User: The target is an FAD/NAD(P)-binding domain-containing protein from Fusobacteriota: MNEKIYDVIIIGGGPAGLTAGIYVGRSKLSTLIIESEGIGSLLMAHKIDNYPGFPEGISGKELYTLMKKQAEKFGAEFLSATLLGFDVYSDTESKIVKTDKGNFKAKVVIIATGTGKNGNKKLKGEEEFLGKGVSYCATCDGAFTKNLNVSLLGQGEEVAEEALFLTKFSKTIKIFVNEKEFKCHKDTLDALTASGKVEIITDAKLLEIKGGEYVEELVIEKDGETKNYPSDFAFLYLGTKNNTEMYGEFADLDNQGNIVTKDGLKINIEGMYAAGDIRSGVVRQVTTAVADGTVAAMEAIKEILKKK

The starting minibinder is: MKKLKEFKMDPEYFKTPPGILELKQLVQEAIADDDVEEVKELKKFLIKLKEKGVESKVHEMLLFNAERYLKFNQ

This is the structural model for those sequences.
Amino acid sequence: MNEKIYDVIIIGGGPAGLTAGIYVGRSKLSTLIIESEGIGSLLMAHKIDNYPGFPEGISGKELYTLMKKQAEKFGAEFLSATLLGFDVYSDTESKIVKTDKGNFKAKVVIIATGTGKNGNKKLKGEEEFLGKGVSYCATCDGAFTKNLNVSLLGQGEEVAEEALFLTKFSKTIKIFVNEKEFKCHKDTLDALTASGKVEIITDAKLLEIKGGEYVEELVIEKDGETKNYPSDFAFLYLGTKNNTEMYGEFADLDNQGNIVTKDGLKINIEGMYAAGDIRSGVVRQVTTAVADGTVAAMEAIKEILKKK
Amino acid sequence: MKKLKEFKMDPEYFKTPPGILELKQLVQEAIADDDVEEVKELKKFLIKLKEKGVESKVHEMLLFNAERYLKFNQ
Repeated sequence: MNEKIYDVIIIGGGPAGLTAGIYVGRSKLSTLIIESEGIGSLLMAHKIDNYPGFPEGISGKELYTLMKKQAEKFGAEFLSATLLGFDVYSDTESKIVKTDKGNFKAKVVIIATGTGKNGNKKLKGEEEFLGKGVSYCATCDGAFTKNLNVSLLGQGEEVAEEALFLTKFSKTIKIFVNEKEFKCHKDTLDALTASGKVEIITDAKLLEIKGGEYVEELVIEKDGETKNYPSDFAFLYLGTKNNTEMYGEFADLDNQGNIVTKDGLKINIEGMYAAGDIRSGVVRQVTTAVADGTVAAMEAIKEILKKK
Repeated sequence: MKKLKEFKMDPEYFKTPPGILELKQLVQEAIADDDVEEVKELKKFLIKLKEKGVESKVHEMLLFNAERYLKFNQ
């Protein structure tokens, strides 16, 4: 049986993962970088003004492209896939990384997935309509709401600012908040009111998202009664946690689901590391992610070169 | 502002993350500007990409939103 065993598999294609790939590849070790099929947070950055070396700034798209080219130059391989889990107990010398595109073996694994936008349990209809009228980011997807009747579900200044952004595109906007009052800064509330497009509906809990081909209505528990509200689009802000429960067997997690690392960015399994925004207690910047990627890669290289 | 006519049909590019972002920006700008003819051309382009094997959840979402826009804004 001729199964390839990579020296390092890196989970995540953001700044931490790309930097780790550069360093591992420069050491002539075999590297696979597994990244999601979506658009990552680096790519979504319009202009990065605080990455040293670019006095005029650099777009996230251009920076991503440059970093990936460097990793590829040093032989890093890339796979677009969804991570499903790990098997670290069946073979004493390798880890199995399970994906929707197959399973892959590595001596070392670096977890560099960053933070997720939505780690909460899915509501009925949420997954079915994701990309078909359900979104987690109005600034990312707001233009698609042009002339539509839209809803935001959540509480606080973030929801208020996202709603204000939507006033540029949407016909009508409803904010559903599962509390007696919606809370945001006075200036933001005044701007929402002045738009003439926004209605705030309190004591409203989202139960289900319904529709046919696309979202058509929301099932809301309002004042203890179930009511259906017409809606063409729903933006969900029902809380964010890292979706890191799969790592709980291998790493300590803080109360927000971030990975607590040990010295050298190690986690609880030999040959496994975490880098970048997934880590507990870090400053979340492109520069700190790059630094973490470097540290994790250098520790991985040392570990690989010591083994008999 | 970039328009679709500035791009060739390049399936290998448009299945990469930068290419997907470019498509998303093109569709979003066309919809935001109420440029119905540009949205029609983007729809045709996305369908042609799909016929050439370029598929993902993001490509599907872009096609879906172009189609919904045209249904309600002709």

Where does it sit?

Advisor: Binder helices 2 and 4 meet around target F144. Helix 2 runs from the target's I39, L43 and K61 past C140 and D141 to K146, while helix 4 covers the target's G131, E213 and Y214. All structures and binding effects here are computed, not measured.

User: What does the first round, K24H/Q28G in helix 2, do?

Advisor: Predicted affinity is higher, and this becomes the running best. Binder H24 keeps lysine's hydrogen bond to the target's C140 backbone, packs against that residue, and replaces a salt bridge to target D141 with a hydrogen bond. Glycine gives up glutamine's backbone bond and most of its packing. Neither substitution can be credited alone.

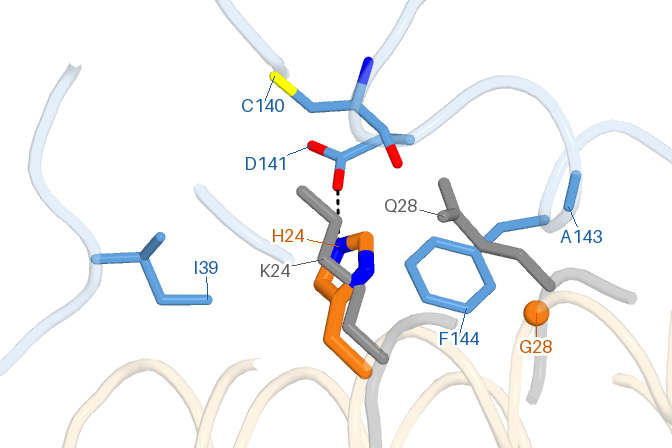
K24H/Q28G beside target C140, D141 and F144, with old side chains gray, new ones orange and target residues blue. Only one of the repeated predictions is pictured each time, with dashes for its possible hydrogen bonds; the description keeps to bonds found in a majority of the models.

User: And G28Q with M61L, in helix 4?

Advisor: Computed binding goes down relative to the running best. Glutamine hydrogen-bonds to the target backbone at C140 and F144, and leucine keeps methionine's partners. Binder H24 loses target F144, but the contacts don't clearly explain the drop.

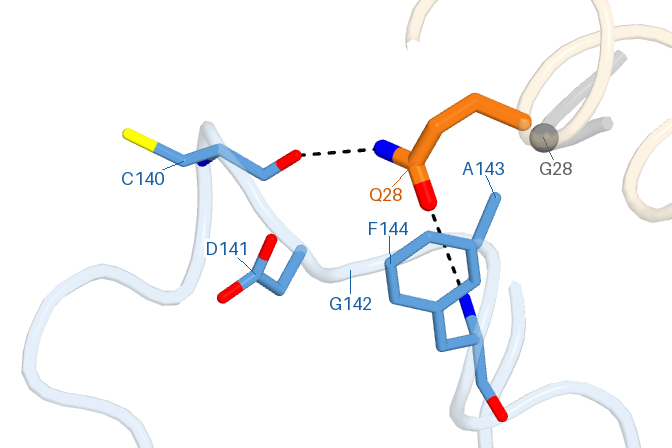
G28Q near target C140, A143 and F144.

User: What about A32R/N65L?

Advisor: It is predicted to diminish binding. Arginine gains no partners over alanine. In helix 4, leucine adds target F233, but binder M61 and F72 lose target F144 and Y214, respectively, which may outweigh that gain.

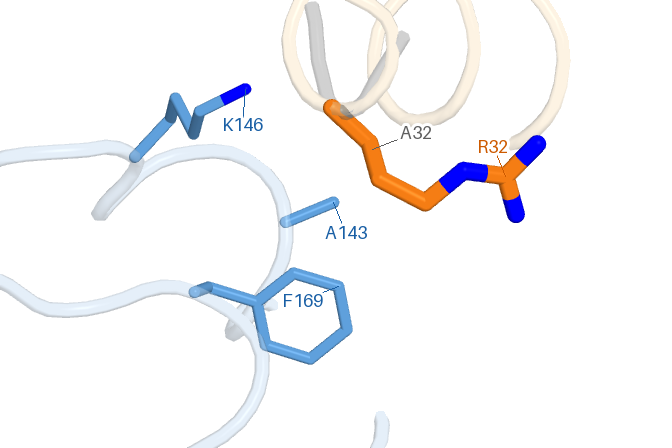
A32R near target K146 and F169.

User: How does H24N/I31T fare?

Advisor: Predicted affinity is lower. Asparagine lacks histidine's hydrogen bonds to target C140 and D141, and the smaller, more polar threonine only grazes target F144, where isoleucine packs. Either loss could matter.

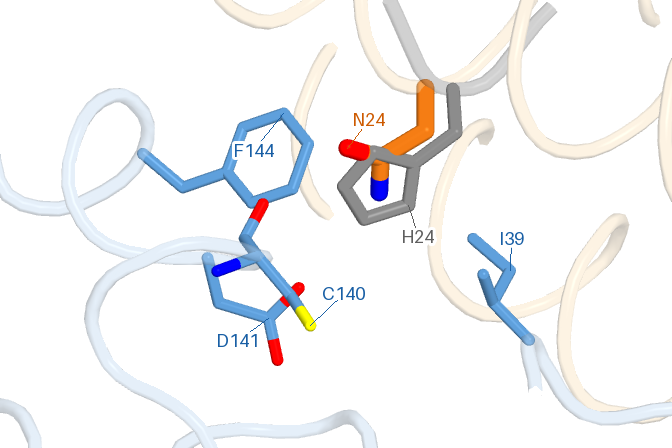
H24N beside target C140 and D141.

User: And E22D with the loop substitution S56K?

Advisor: The pair is predicted to be neutral and isn't kept. The shorter aspartate preserves the salt bridge to target K61. Lysine packs against target E37 and hydrogen-bonds to target S80, without evident net benefit.

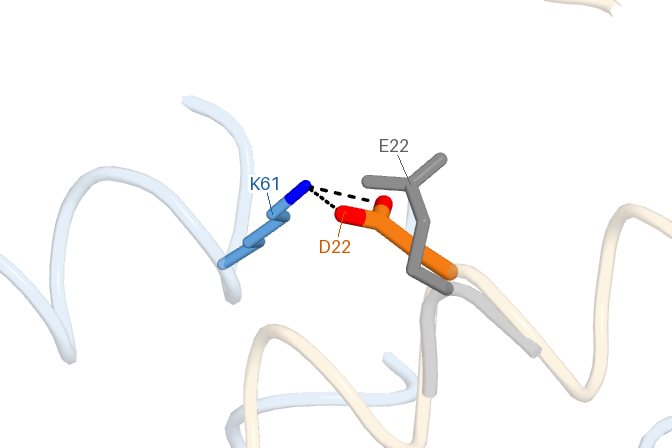
E22D beside target K61.

User: What happens with D34K/M61R?

Advisor: Computed binding goes down sharply. Reversing the charge in the loop after helix 2 removes a salt bridge to target K146, and binder A32 loses its backbone bond to that lysine. Arginine lies against target L130 and G131, giving up methionine's contact with target F144.

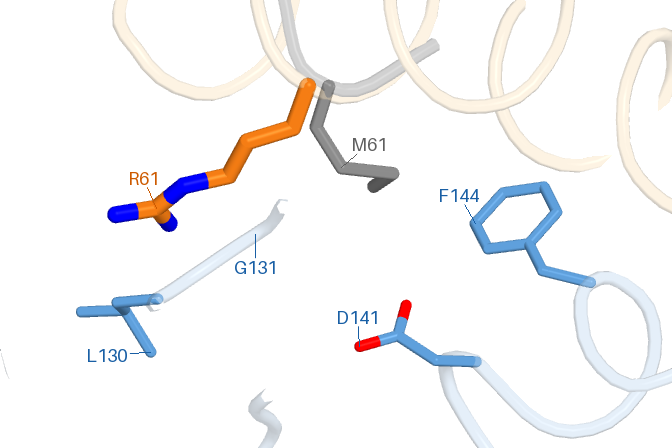
M61R near target L130, G131 and F144.

User: How about D34S/F72Y?

Advisor: Predicted affinity is about the same, so the running best stands. Serine trades the salt bridge with target K146 for a hydrogen bond, suggesting that a neutral polar partner can serve. In helix 4, tyrosine loses phenylalanine's packing against target Y214.

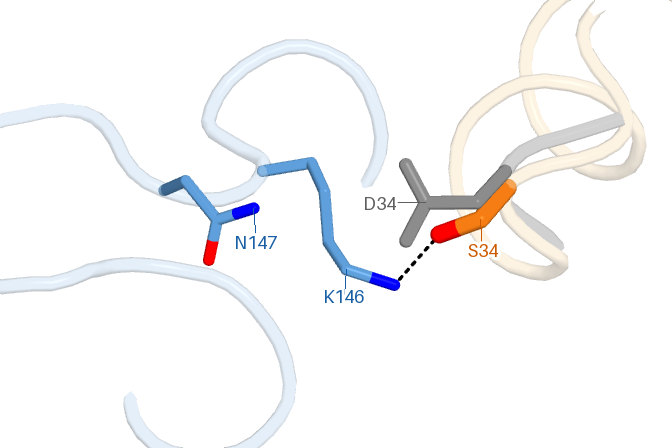
D34S near target K146 and N147.

User: What does L21T/D34W do?

Advisor: It is predicted to be strongly deleterious. Binder L21 rests against the target's I39, L43 and K61, whereas threonine only brushes L43, and neighboring binder residues also lose hold of this largely hydrophobic patch. Tryptophan forfeits the salt bridge to target K146 and finds no lasting partner.

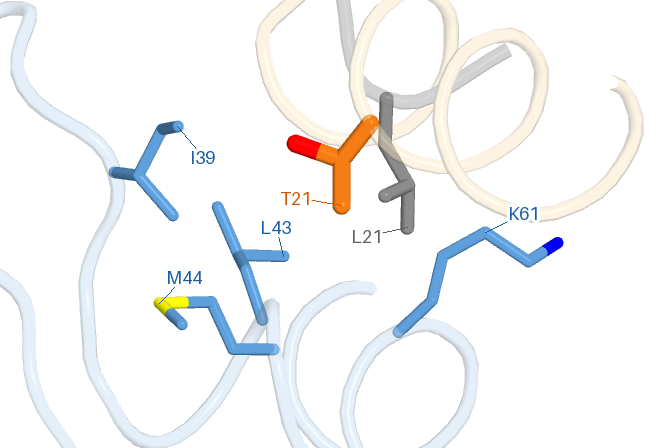
L21T near target I39, L43 and K61.

User: And L21I/R68P?

Advisor: Predicted affinity is far lower. The binder cannot be placed reliably, so its new contacts are unknown. Proline may disrupt helix 4, and it cannot reproduce arginine's hydrogen bond to the target's D232 backbone. Isoleucine's share is unclear.

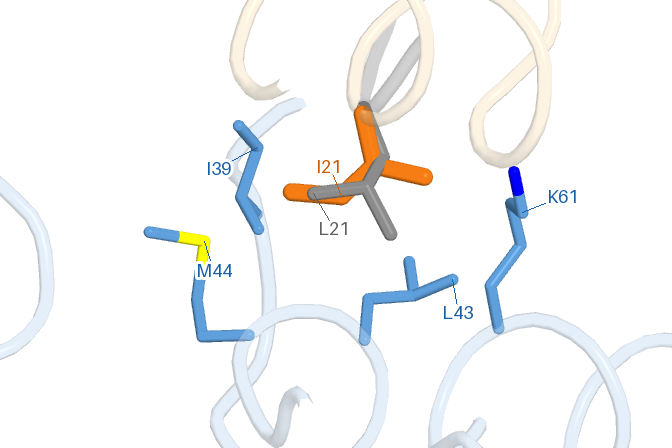
L21I with target I39, L43 and K61.

User: What comes of P17V/K71F?

Advisor: Computed binding goes down. In helix 2, valine keeps target Y64 but exchanges target L43 for E35. In helix 4, phenylalanine loses lysine's salt bridge to target E213 with nothing stable in return, a plausible cost.

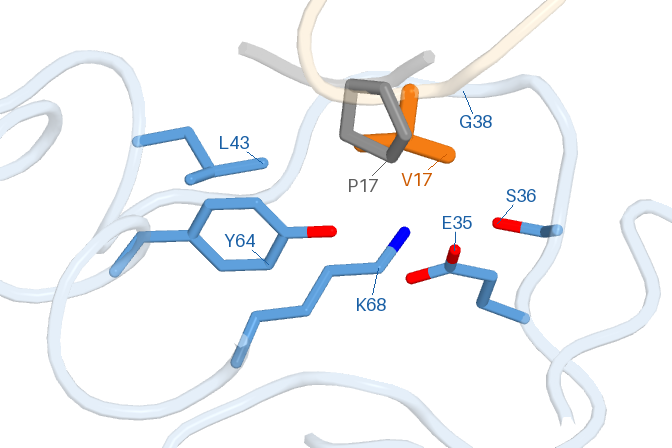
P17V near target E35, L43 and Y64.

User: How does H24V/M61H do?

Advisor: It is predicted to diminish binding greatly. Valine's side chain cannot hydrogen-bond to target C140 or D141, and it hardly reaches the surface. Binder H61 keeps target G131 but loses F144, so both helices appear to loosen at the center of the site.

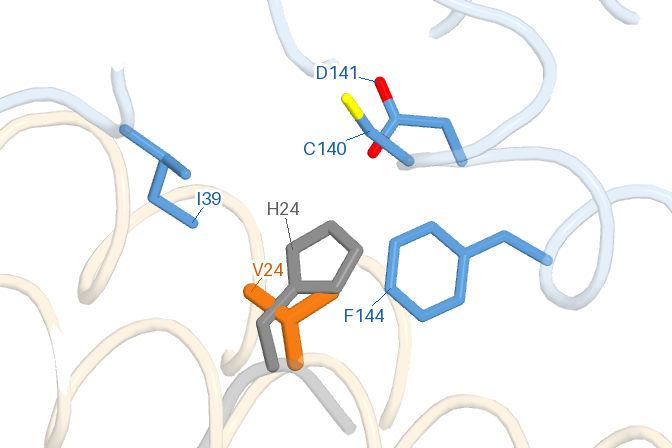
H24V beside target C140, D141 and F144.

User: And A32M/R68P?

Advisor: Predicted affinity is much lower. Methionine retains alanine's contacts and adds target A143. Proline still touches target Y214 but loses the bond to target D232. Both rounds containing R68P fall steeply, which points to the helix-breaking proline without isolating it.

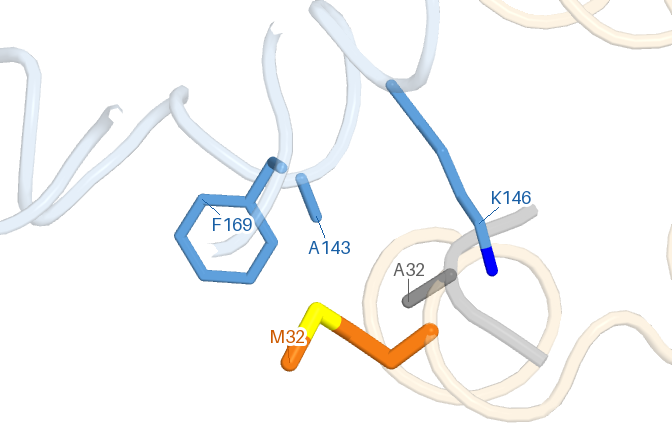
A32M near target A143, K146 and F169.

User: What about L21R/H24M?

Advisor: The pair is predicted to be deleterious. Charged arginine fails to settle on leucine's patch around target I39 and L43. Methionine loses histidine's hydrogen bonds, again suggesting that target C140 and D141 favor a well-placed donor.

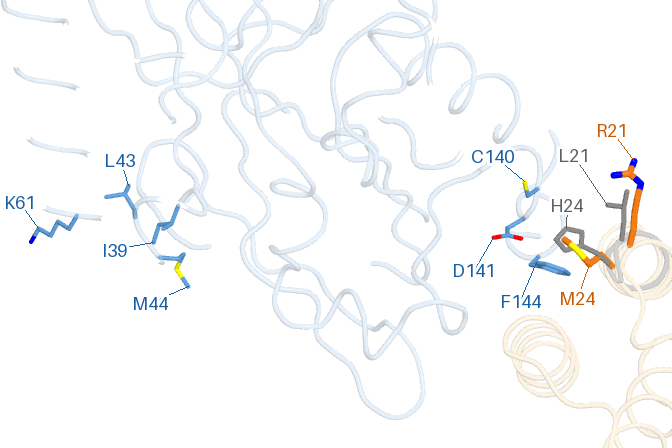
L21R/H24M near target I39, L43, C140 and D141.

User: What happens with G28Y/M61K?

Advisor: It is predicted to boost binding and becomes the running best. Where glycine offers almost nothing, tyrosine spreads across the target from C140 through F144 and reaches F169. The binder's new K61 keeps target G131 and exchanges target F144 for a salt bridge to D141. Aromatic packing, charge pairing or both could explain the gain.

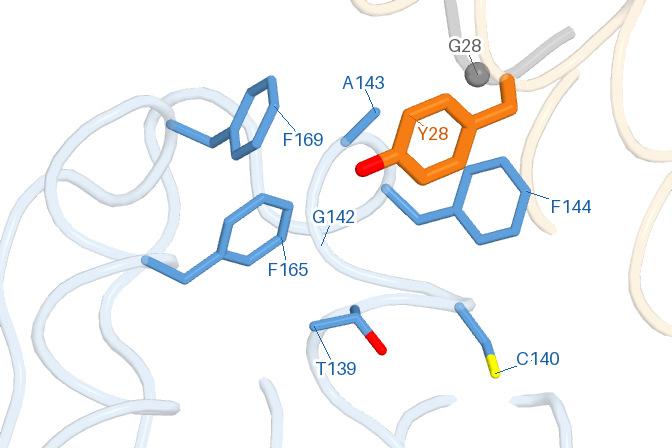
G28Y near target C140, A143, F144 and F169.

User: From there, what does F64N/R68K do?

Advisor: Computed binding goes down steeply. Asparagine bonds to the target's G131 backbone but surrenders phenylalanine's packing against target K132 and Y214. Lysine keeps arginine's charge and packing partners, yet misses the target's D232 backbone.

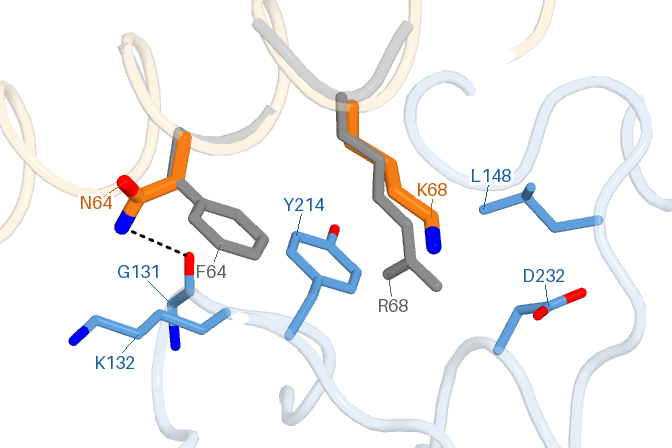
F64N/R68K near target K132, Y214 and D232, with the old binder laid onto the new pose.

User: And D33S/R68K?

Advisor: Predicted affinity is lower. Binder D33, at the end of helix 2, only skims target K146, and serine has no stable partner. Lysine again loses target D232, and here L148 too, while binder Y28 slips off target F144. Arginine's longer reach and branched hydrogen-bonding tip may matter beyond its charge.

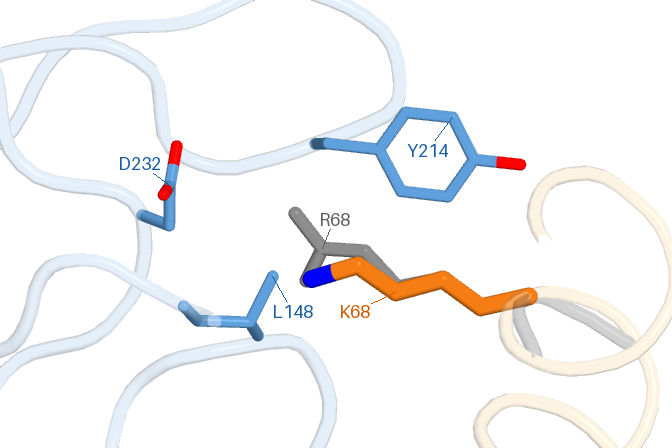
R68K near target L148, Y214 and D232, with the old binder overlaid on the new pose.

User: How does K61L/K71I fare?

Advisor: It is predicted to be strongly deleterious. These hydrophobic side chains remove the salt bridges to target D141 and E213, the likely cause. Leucine retains only target G131, and isoleucine makes no lasting contact.

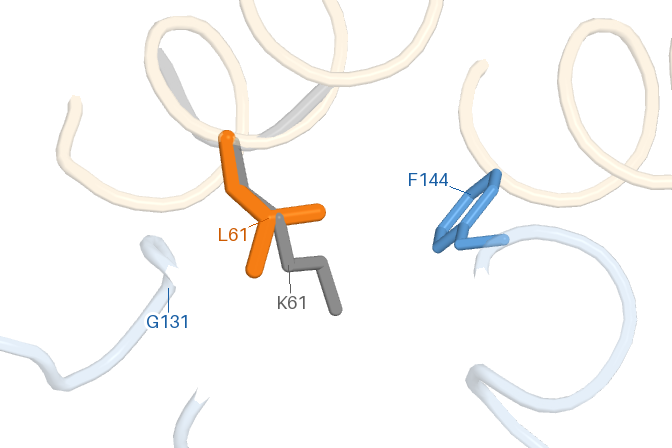
K61L near target G131 and F144, with the old binder overlaid on the new pose.

User: Which design is best overall?

Advisor: The one carrying K24H/Q28Y/M61K, whose predicted affinity is far higher than the starting design's: MKKLKEFKMDPEYFKTPPGILELHQLVYEAIADDDVEEVKELKKFLIKLKEKGVESKVHEKLLFNAERYLKFNQ

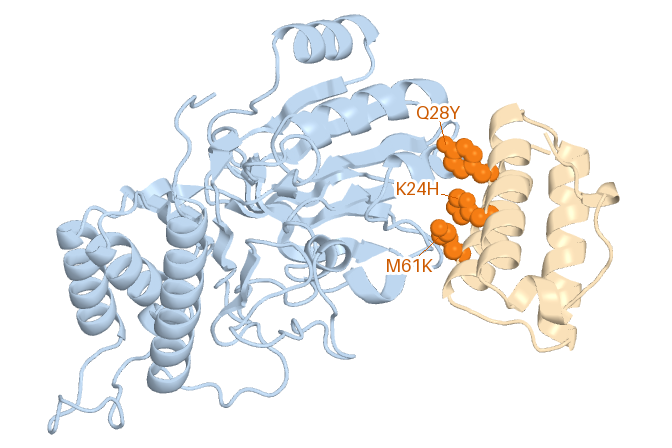
The final complex, with the target pale blue, the binder pale orange and side chains that differ from the start as orange spheres.

User: What does this target want from a binder?

Advisor: The predictions favor close packing and well-placed polar groups around target C140 to F144. On the binder, that means histidine at 24 for hydrogen bonds, tyrosine at 28 for broad packing and lysine at 61 to pair with target D141, while binder V27, I31, L62 and N65 surround target F144. Along helix 4, they favor aromatic F64 against target Y214, R68 reaching the target's D232 backbone, and K71 opposite target E213. Binder position 34 suits aspartate or serine, facing target K146.

They disfavor proline in helix 4, lysine at binder 68, lysine or tryptophan at binder 34, and hydrophobic replacements for binder H24, K61 or K71. Every round replacing binder L21 also lowers computed binding. Because the substitutions come in pairs, these preferences for individual positions remain inferences.